# Editing an antibody against a Eucestoda dynein light chain

The target is dynein light chain from Eucestoda: MNRKDSGSDSDSGMKVNVRSSDMPEAQQKEAAKVIAEALSIHTKETQVAKTIKSHFDEKYGRAWHCIVGKHFAGYVTHEQNTFMHAHIGNVSVMLFKTSS

The starting antibody Fv, with its heavy and light chains each numbered sequentially: VH: EVQLVESGGGLVQPGGSLRLSCAASGFTFSDYSMHWVRQAPGKGLEWVASIKPSNGNTYYADSVKGRFTISADTSKNTAYLQMNSLRAEDTAVYYCARDTVFYVLLYWGQGTLVTVSS VL: DIQMTQSPSSLSASVGDRVTITCRASQSIGDRLAWYQQKPGKAPKLLIYSADILMSGVPSRFSGSRSGTDFTLTISSLQPEDFATYYCQQYSTYIYTFGQGTKVEIK

Predicted complex (target, then binder):
């Protein structure tokens, strides 16, 4: 019996659990892949956050914000359709855009 | 664990043809672009070609357009470089590489040597 | 195609020296520049991407910077394992291009 999951499982072995988002589904999938890849290639949470933010700033324009940690709460004002909060293993990532 | 293994290098006469293979494992093959980068003996790196297996889009360096064809077989997790009308200046170690979602070449094979000589 | 002009082509340095390698793009590439290290007989290793983001496991003595279309790789205090050839590479278009390389040799 063969079972195959989505591409995110193959890439890093990490499954991204979207907790809350108002992003369109396609953008949620892109964000999940970007988050998983950043966590696979960086061990410091500040580098993970910088990498994710920089990708989104470059692709969608400023100003994106990214918070990475094991245990935090956040409540933010953000542009419509730009918010995602996800868990990957024991790590949480919050990503959103504000007006620059 | 991401692994890339090139094969198919060897000695070939000018004007000849050769097909290189890059067997990939440890990731979802269709999610990333596969690239070929070559390095002539004692020289620098030269990007050759890329393919995105999910949509089949291909891109080529001017030095190889019309002579080389990059392709992919998703059922075998393998990228190919068909090299036709080979010239002496095509002599190089050929690396396959996989990009990231950040589009940089993070994972590289060990390379396979192609020698084009009479 | 975007041309990457890398300099110097080689340099000799002693352990502990500060080493600077530069790369100039023929047109704007934003921050879409990577630096690779290559040792003889080995595949290149990605050190830096997005002009200044270090890969995990790369020592903090390595840094990258950008001013317009000019990019710099700096090794603040050269170590014996840093003797290698370094390449810049732009990835702002689907046609990737490398600089010519800089060989860093022991003095």
């Amino acid at each position: 019996m063969n079972r195959k999951d989505s591409g995110s499982d193959s890439d890093s072995g990490m499954k991204v659990n979207v907790r809350s988002s108002d992003m369109p589904e396609a953008q949620q999938k892109e964000a999940a892949k970007v988050i998983a890849e950043a966590l696979s290639i960086h061990t410091k949470e500040t580098q993970v956050a910088k990498t994710i933010k920089s990708h989104f700033d470059e692709k969608y324009g400023r100003a994106w914000h990214c918070i990475v940690g094991k245990h935090f709460a956040g409540y933010v004002t953000h542009e419509q359709n730009t918010f995602m909060h996800a868990h990957i293993g024991n790590v949480s990532v919050m990503l959103f855009k504000t007006s620059s | 664990e991401v692994q890339l293994v090139e094969s198919g290098g060897g000695l070939v006469q000018p004007g000849g043809s050769l097909r290189l293979s890059c067997a990939a494992s440890g990731f979802t093959f269709s999610d990333y672009s596969m690239h070929w980068v070559r390095q002539a003996p004692g020289k620098g790196l030269e990007w050759v070609a890329s393919i995105k297996p999910s949509n089949g889009n291909t891109y080529y360096a001017d030095s190889v357009k019309g002579r080389f064809t990059i392709s992919a077989d998703t059922s075998k997790n393998t990228a190919y470089l068909q090299m036709n009308s080979l010239r002496a200046e095509d002599t190089a170690v050929y690396y396959c590489a996989r990009d990231t979602v950040f589009y940089v070449l993070l994972y590289w094979g060990q390379g396979t040597l192609v020698t084009v000589s009479s | 195609d975007i041309q990457m002009t890398q300099s110097p082509s080689s340099l000799s340095a002693s352990v502990g020296d500060r080493v600077t390698i530069t790369c100039r793009a023929s047109q704007s590439i934003g921050d879409r520049l990577a630096w690779y290290q290559q040792k003889p007989g080995k595949a290149p290793k990605l050190l830096i991407y997005s002009a200044d983001i270090l890969m995990s496991g790369v020592p903090s003595r390595f840094s990258g910077s950008r001013s317009g279309t000019d990019f710099t790789l700096t090794i603040s205090s050269l170590q014996p394992e840093d003797f290698a050839t370094y390449y810049c590479q732009q990835y702002s278009t689907y046609i990737y291009t490398f600089g010519q390389g800089t060989k860093v040799e022991i003095k």

All structures and binding changes here are computed predictions, not lab measurements.

## 1. Heavy Y32->F and light Y49->R

Heavy Y32 hydrogen-bonds to target E37, while light Y49 hydrogen-bonds to target H42 and T51 and packs against T51. Are these edits tolerated without loss of predicted affinity?

No, predicted affinity is lost, and the starting design remains the incumbent. The variant has no reliable pose to inspect. Phenylalanine lacks tyrosine's hydroxyl and arginine replaces a ring with a flexible, charged chain, so either edit could be responsible.

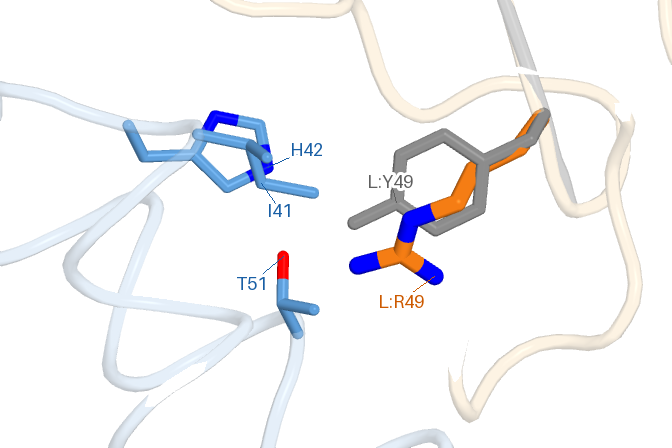
Light Y49->R near target I41, H42 and T51, overlaid on the earlier pose, with the old side chain gray, the new one orange and target residues blue. Dashes in these pictures mark polar contacts in a single prediction; the discussion ignores those that don't recur across predictions.

## 2. Heavy G26->A and heavy F102->Y

Heavy G26 has no lasting target contact. Heavy F102, in CDR-H3, rests against target V34, E37, A38, I41, T51 and H55. Is this variant predicted to be a poorer binder than the incumbent?

Yes, it is modelled as poorer, with an uncertain placement. An added hydroxyl may suit this partly hydrophobic patch badly, though replacing the glycine could also strain CDR-H1.

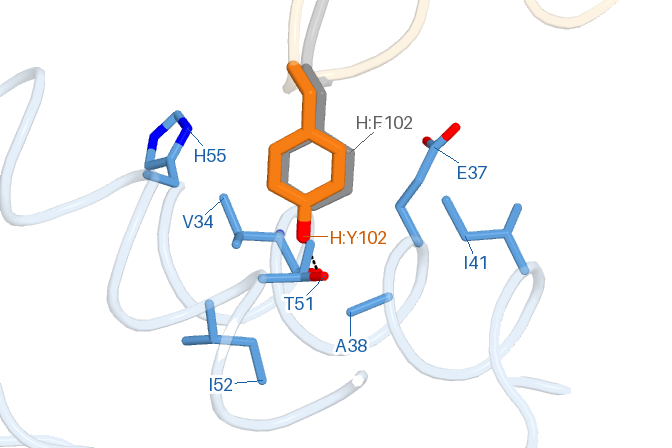
Heavy F102->Y among target V34, E37, A38, I41, T51 and H55.

## 3. Heavy F102->T and light S56->W

Heavy F102 covers that same broad patch, and light S56, in CDR-L2, lies against target H42. Is predicted binding increased, decreased or unchanged?

It is predicted to decrease, and no dependable pose emerges. Threonine probably covers too little of the surface the ring occupied, while tryptophan may crowd target H42.

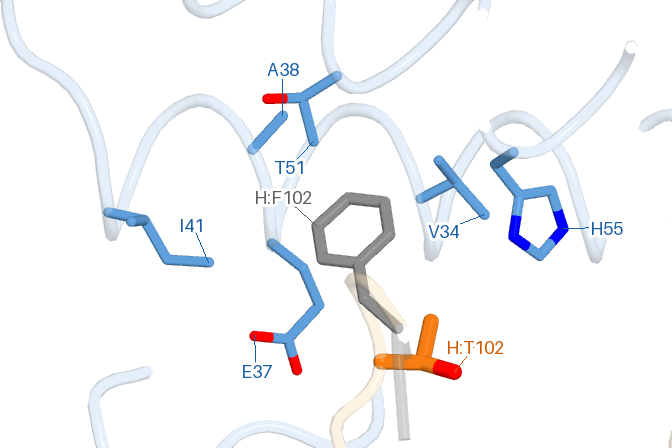
Heavy F102->T with target V34, E37, A38, I41, T51 and H55.

## 4. Heavy Y32->N and light R32->E

Heavy Y32 hydrogen-bonds to target E37. Light R32, in CDR-L1, packs against target E58 and forms a salt bridge with it. What do these edits do to predicted affinity?

They lower it, and the modelled arrangement is uncertain. Glutamate would face a like charge at target E58, and asparagine may be too short to reach target E37. Either could explain the drop.

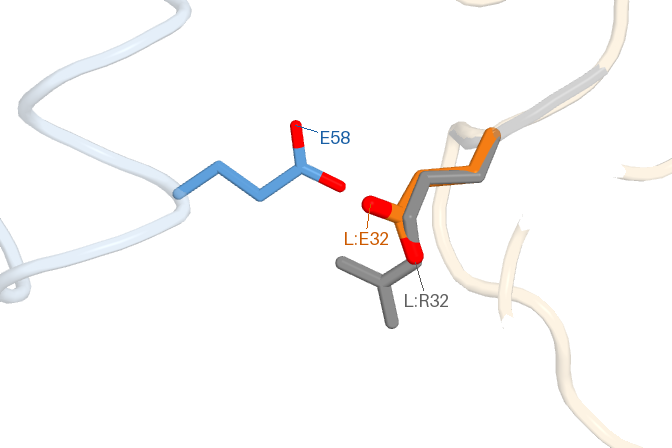
Light R32->E beside target E58, overlaid on the earlier pose.

## 5. Heavy Y107->S and light Y49->F

Heavy Y107 only grazes target I41, whereas light Y49 hydrogen-bonds to target H42 and T51. How does the pair affect computed affinity?

Computed affinity decreases, and the complex cannot be placed with confidence. Phenylalanine keeps the ring but cannot make those hydrogen bonds, a plausible cost. Shrinking heavy Y107 might also unsettle CDR-H3.

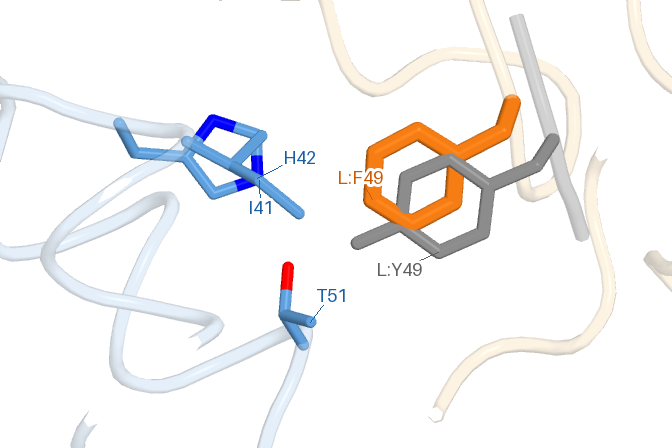
Light Y49->F near target I41, H42 and T51.

## 6. Heavy Y32->N and heavy F102->W

Both original residues touch target E37, heavy Y32 by a hydrogen bond and heavy F102 as part of its wider packing. Suppose we introduce both edits: what happens to predicted binding?

It falls, with no trustworthy pose. Tyrosine, threonine and tryptophan at heavy 102 have now each appeared in a poorer variant, suggesting a site that fits phenylalanine closely. Each came with another edit, however, so the case is circumstantial.

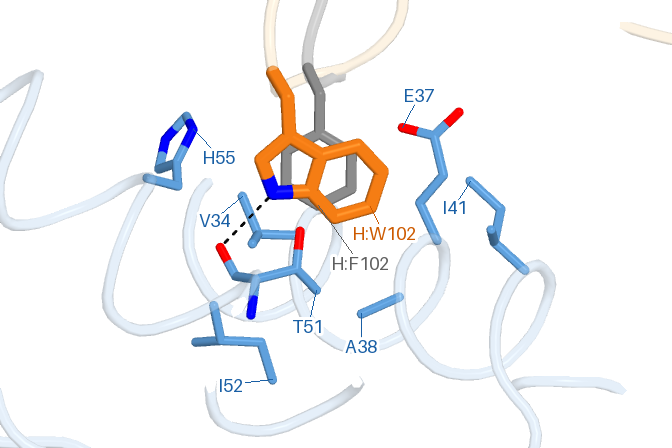
Heavy F102->W among target V34, E37, A38, I41, T51 and H55.

## 7. Light R32->I and light S56->T

Light R32 packs on and pairs its charge with target E58, and light S56 touches target H42. Can the antibody take both edits without losing predicted affinity?

Yes, predicted affinity is about unchanged, though the pose is uncertain and the incumbent stays. Isoleucine cannot form a salt bridge, so that bridge may be dispensable, and threonine is a modest step from serine.

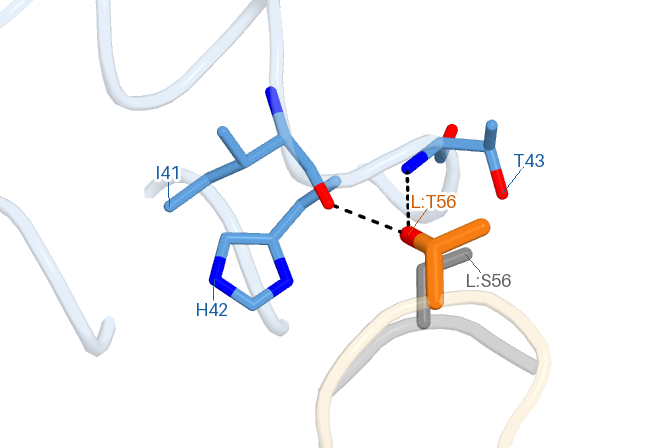
Light S56->T near target I41, H42 and T43.

## 8. Light Y49->N

This framework tyrosine packs on target T51 and hydrogen-bonds to both it and target H42. Is the asparagine variant expected to bind more poorly than the incumbent?

Yes, it is predicted to be poorer, and this time the edit stands alone. There is no reliable pose, but polarity by itself seems insufficient: asparagine can hydrogen-bond, yet lacks tyrosine's reach and flat packing surface.

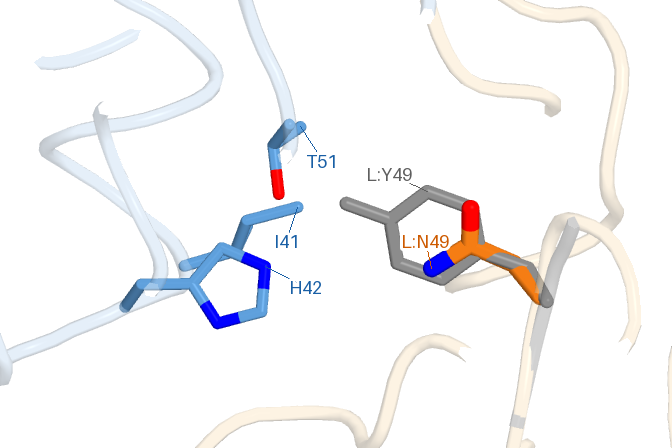
Light Y49->N with target I41, H42 and T51, overlaid on the earlier pose.

## 9. Heavy T28->N

Heavy T28 sits in CDR-H1 without a persistent target contact. Does modelled binding go up, go down or stay unchanged?

It is essentially unchanged in the model, and the edit is not kept. The pose is uncertain, but exchanging small polar residues outside the main contacts would be expected to matter little.

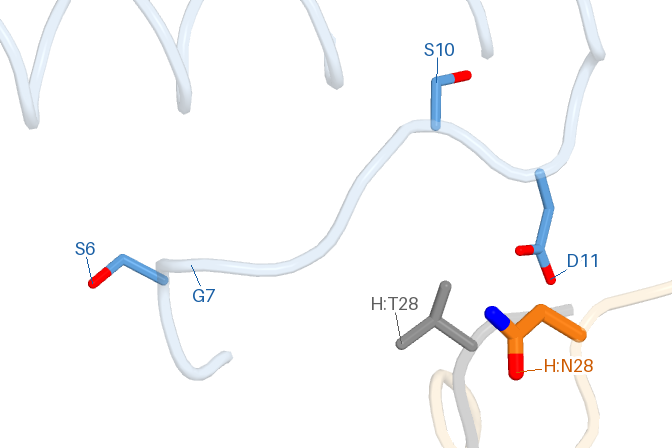
Heavy T28->N with target S6, G7, S10 and D11.

## 10. Light D31->S and light D52->Q

Light D31, in CDR-L1, makes no consistent target contact. Light D52, in CDR-L2, forms a salt bridge with target K50. What does removing both negative charges do to predicted affinity?

It raises it greatly, and this variant becomes the incumbent. Light S31 hydrogen-bonds to target E58 through the backbone, while light Q52 has no steady partner. Light Y49 gains packing on target H42, light I53 packs on target T51, and light L54 makes a backbone hydrogen bond to target Q47. Heavy D31 loses its salt bridge to target K33, and light M55 its packing on target I41.

Removing an aspartate near target E58 may relieve repulsion and let the light chain settle differently, though neither edit is tested alone.

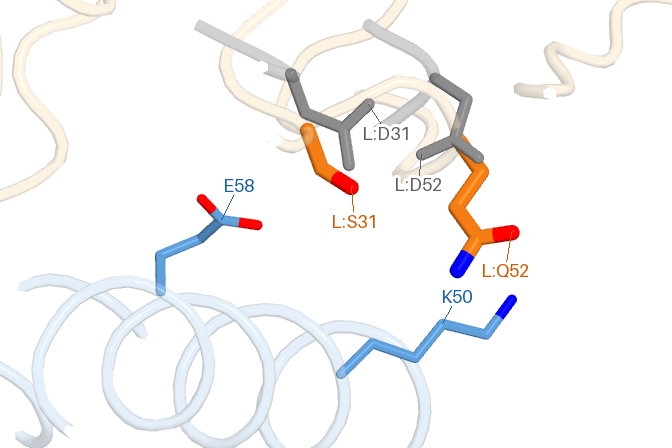
Light D31->S and light D52->Q with target K50 and E58.

## 11. Heavy L105->I and light T93->S

Neither heavy L105, in CDR-H3, nor light T93, in CDR-L3, touches the target consistently. What is their combined effect on computed affinity?

Computed affinity increases, and both edits join the incumbent. The new residues also lack steady target contacts. Elsewhere, heavy D31 regains its salt bridge to target K33, heavy V101 packs on that lysine, and light S50 hydrogen-bonds to target S54. Heavy Y32 loses its hydrogen bond to target E37, and heavy F102 stops packing on target V34 and A38.

These mixed changes do not clearly explain the gain, which may come from a subtle shift in loop shape.

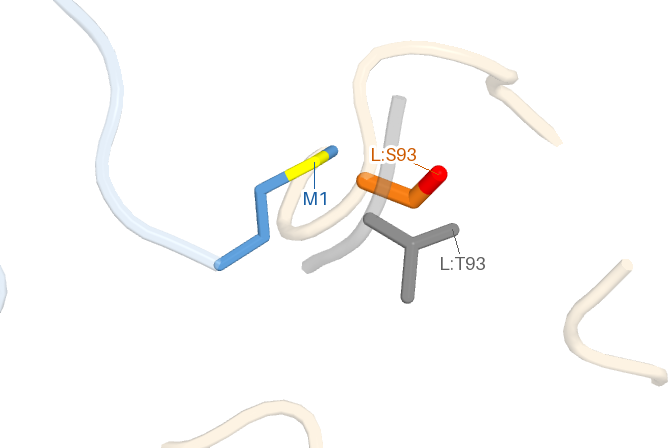
Light T93->S with target M1.

## 12. Heavy L106->R and light Y49->L

Heavy L106 packs on target I41, and light Y49 both packs on and hydrogen-bonds to target H42 and T51. If we make these edits, what happens to predicted binding?

It drops sharply, leaving no credible pose. Arginine would bring a charge against a hydrophobic isoleucine, and leucine cannot supply tyrosine's hydrogen bonds. Both are plausible causes.

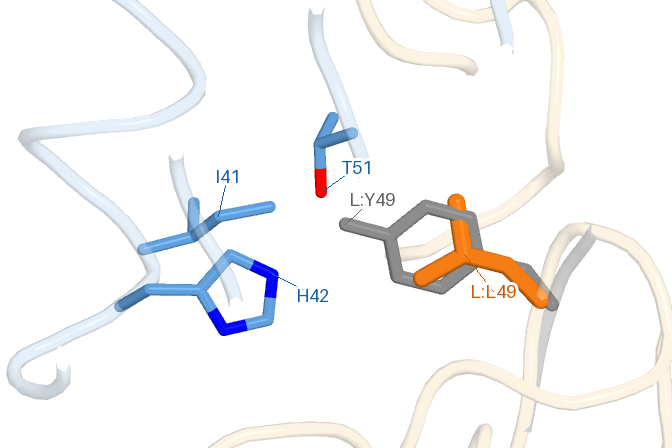
Light Y49->L near target I41, H42 and T51, overlaid on the earlier pose.

## 13. Heavy V101->A

Heavy V101, in CDR-H3, packs on target K33, V34 and E37 and makes a backbone hydrogen bond to E37. Is alanine tolerated without loss of predicted affinity?

Yes, and predicted affinity even improves, making this the incumbent. Heavy A101 keeps the backbone bond and the packing on target K33 and V34. It no longer packs on target E37, and light Y49 loses its packing on target H42. The smaller side chain may let the loop sit more comfortably against the helix.

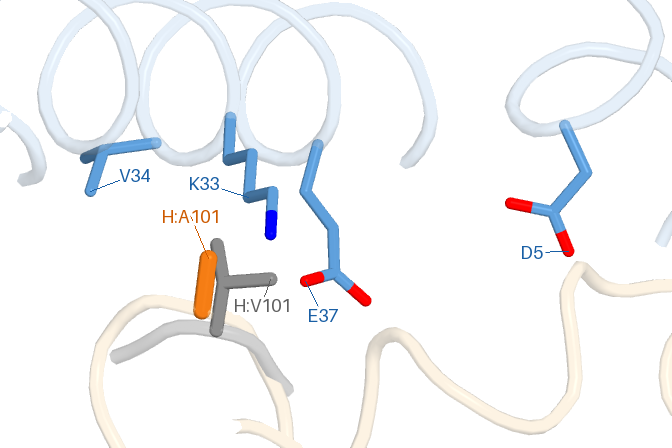
Heavy V101->A near target K33, V34 and E37.

## 14. Light Y49->R

In the incumbent, light Y49 still hydrogen-bonds to target H42 and T51 and packs on T51. Does arginine alone make a poorer predicted binder?

Yes, a far poorer one in the model, with no settled pose. Arginine has length and hydrogen-bond donors, but its charge may be unwelcome near target K50. Taken together, the replacements here suggest that the site needs tyrosine's combination of ring and hydroxyl.

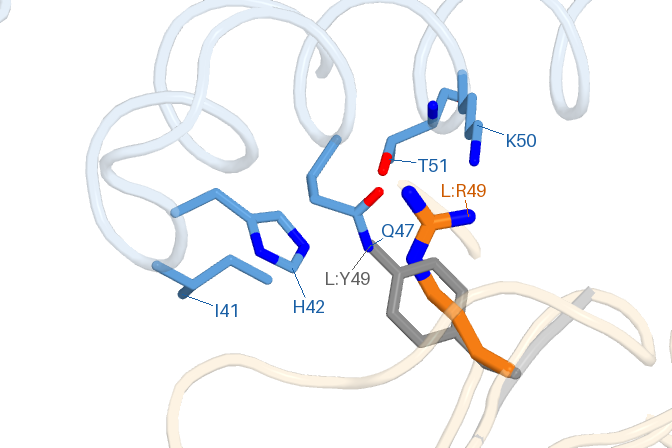
Light Y49->R with target I41, H42, Q47, K50 and T51, overlaid on the earlier pose.

## 15. Light S93->T

Light S93 has no steady target contact, and this edit restores the original threonine. Is predicted binding increased, decreased or unchanged?

It is predicted to be about unchanged, so the incumbent keeps its serine. Threonine makes no steady contact either. This suggests that heavy L105->I drove the gain in variant 11, although the reversal is tested with heavy A101 also present.

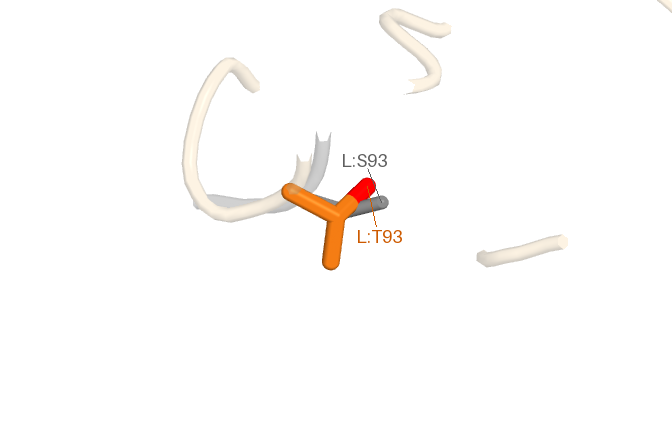
Light S93->T, with no target residue close enough to be drawn.

## What this target wants

The best design is variant 13, which carries heavy V101->A and L105->I and light D31->S, D52->Q and T93->S. It is predicted to bind far better than the start, with a confidently modelled interface.

Its sequence is: VH: EVQLVESGGGLVQPGGSLRLSCAASGFTFSDYSMHWVRQAPGKGLEWVASIKPSNGNTYYADSVKGRFTISADTSKNTAYLQMNSLRAEDTAVYYCARDTAFYVILYWGQGTLVTVSS VL: DIQMTQSPSSLSASVGDRVTITCRASQSIGSRLAWYQQKPGKAPKLLIYSAQILMSGVPSRFSGSRSGTDFTLTISSLQPEDFATYYCQQYSSYIYTFGQGTKVEIK

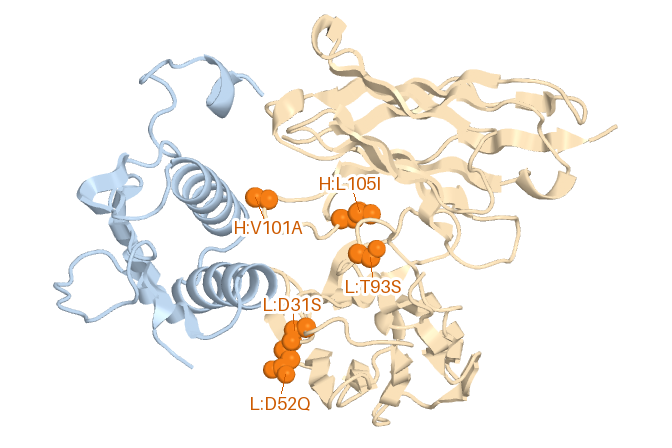
The whole final complex, with the target pale blue, the antibody pale orange and side chains that differ from the start as orange spheres.

The predictions favor two aromatic anchors on a mostly helical surface. Light Y49, hydrogen-bonded to target H42 and T51, is the better supported, since single replacements lower predicted binding. Heavy F102 packs on target E37, I41, T51 and H55, and its importance is inferred from paired edits.

Around them, the modelled interface uses hydrophobic heavy L106 and light M55 against target I41. Heavy D31 and R98 supply opposite charges to target K33 and E37, heavy Y32 packs on target E37, and heavy Y103 packs on target H55 and hydrogen-bonds to target K59. The predictions prefer small alanine to valine at heavy 101 and probably isoleucine to leucine at heavy 105. They also favor neutral polar residues at light 31 and 52, taken together, even at the cost of a salt bridge.

They argue against replacing either anchor and, more tentatively, against placing acidic side chains near target E58 or a charge against target I41.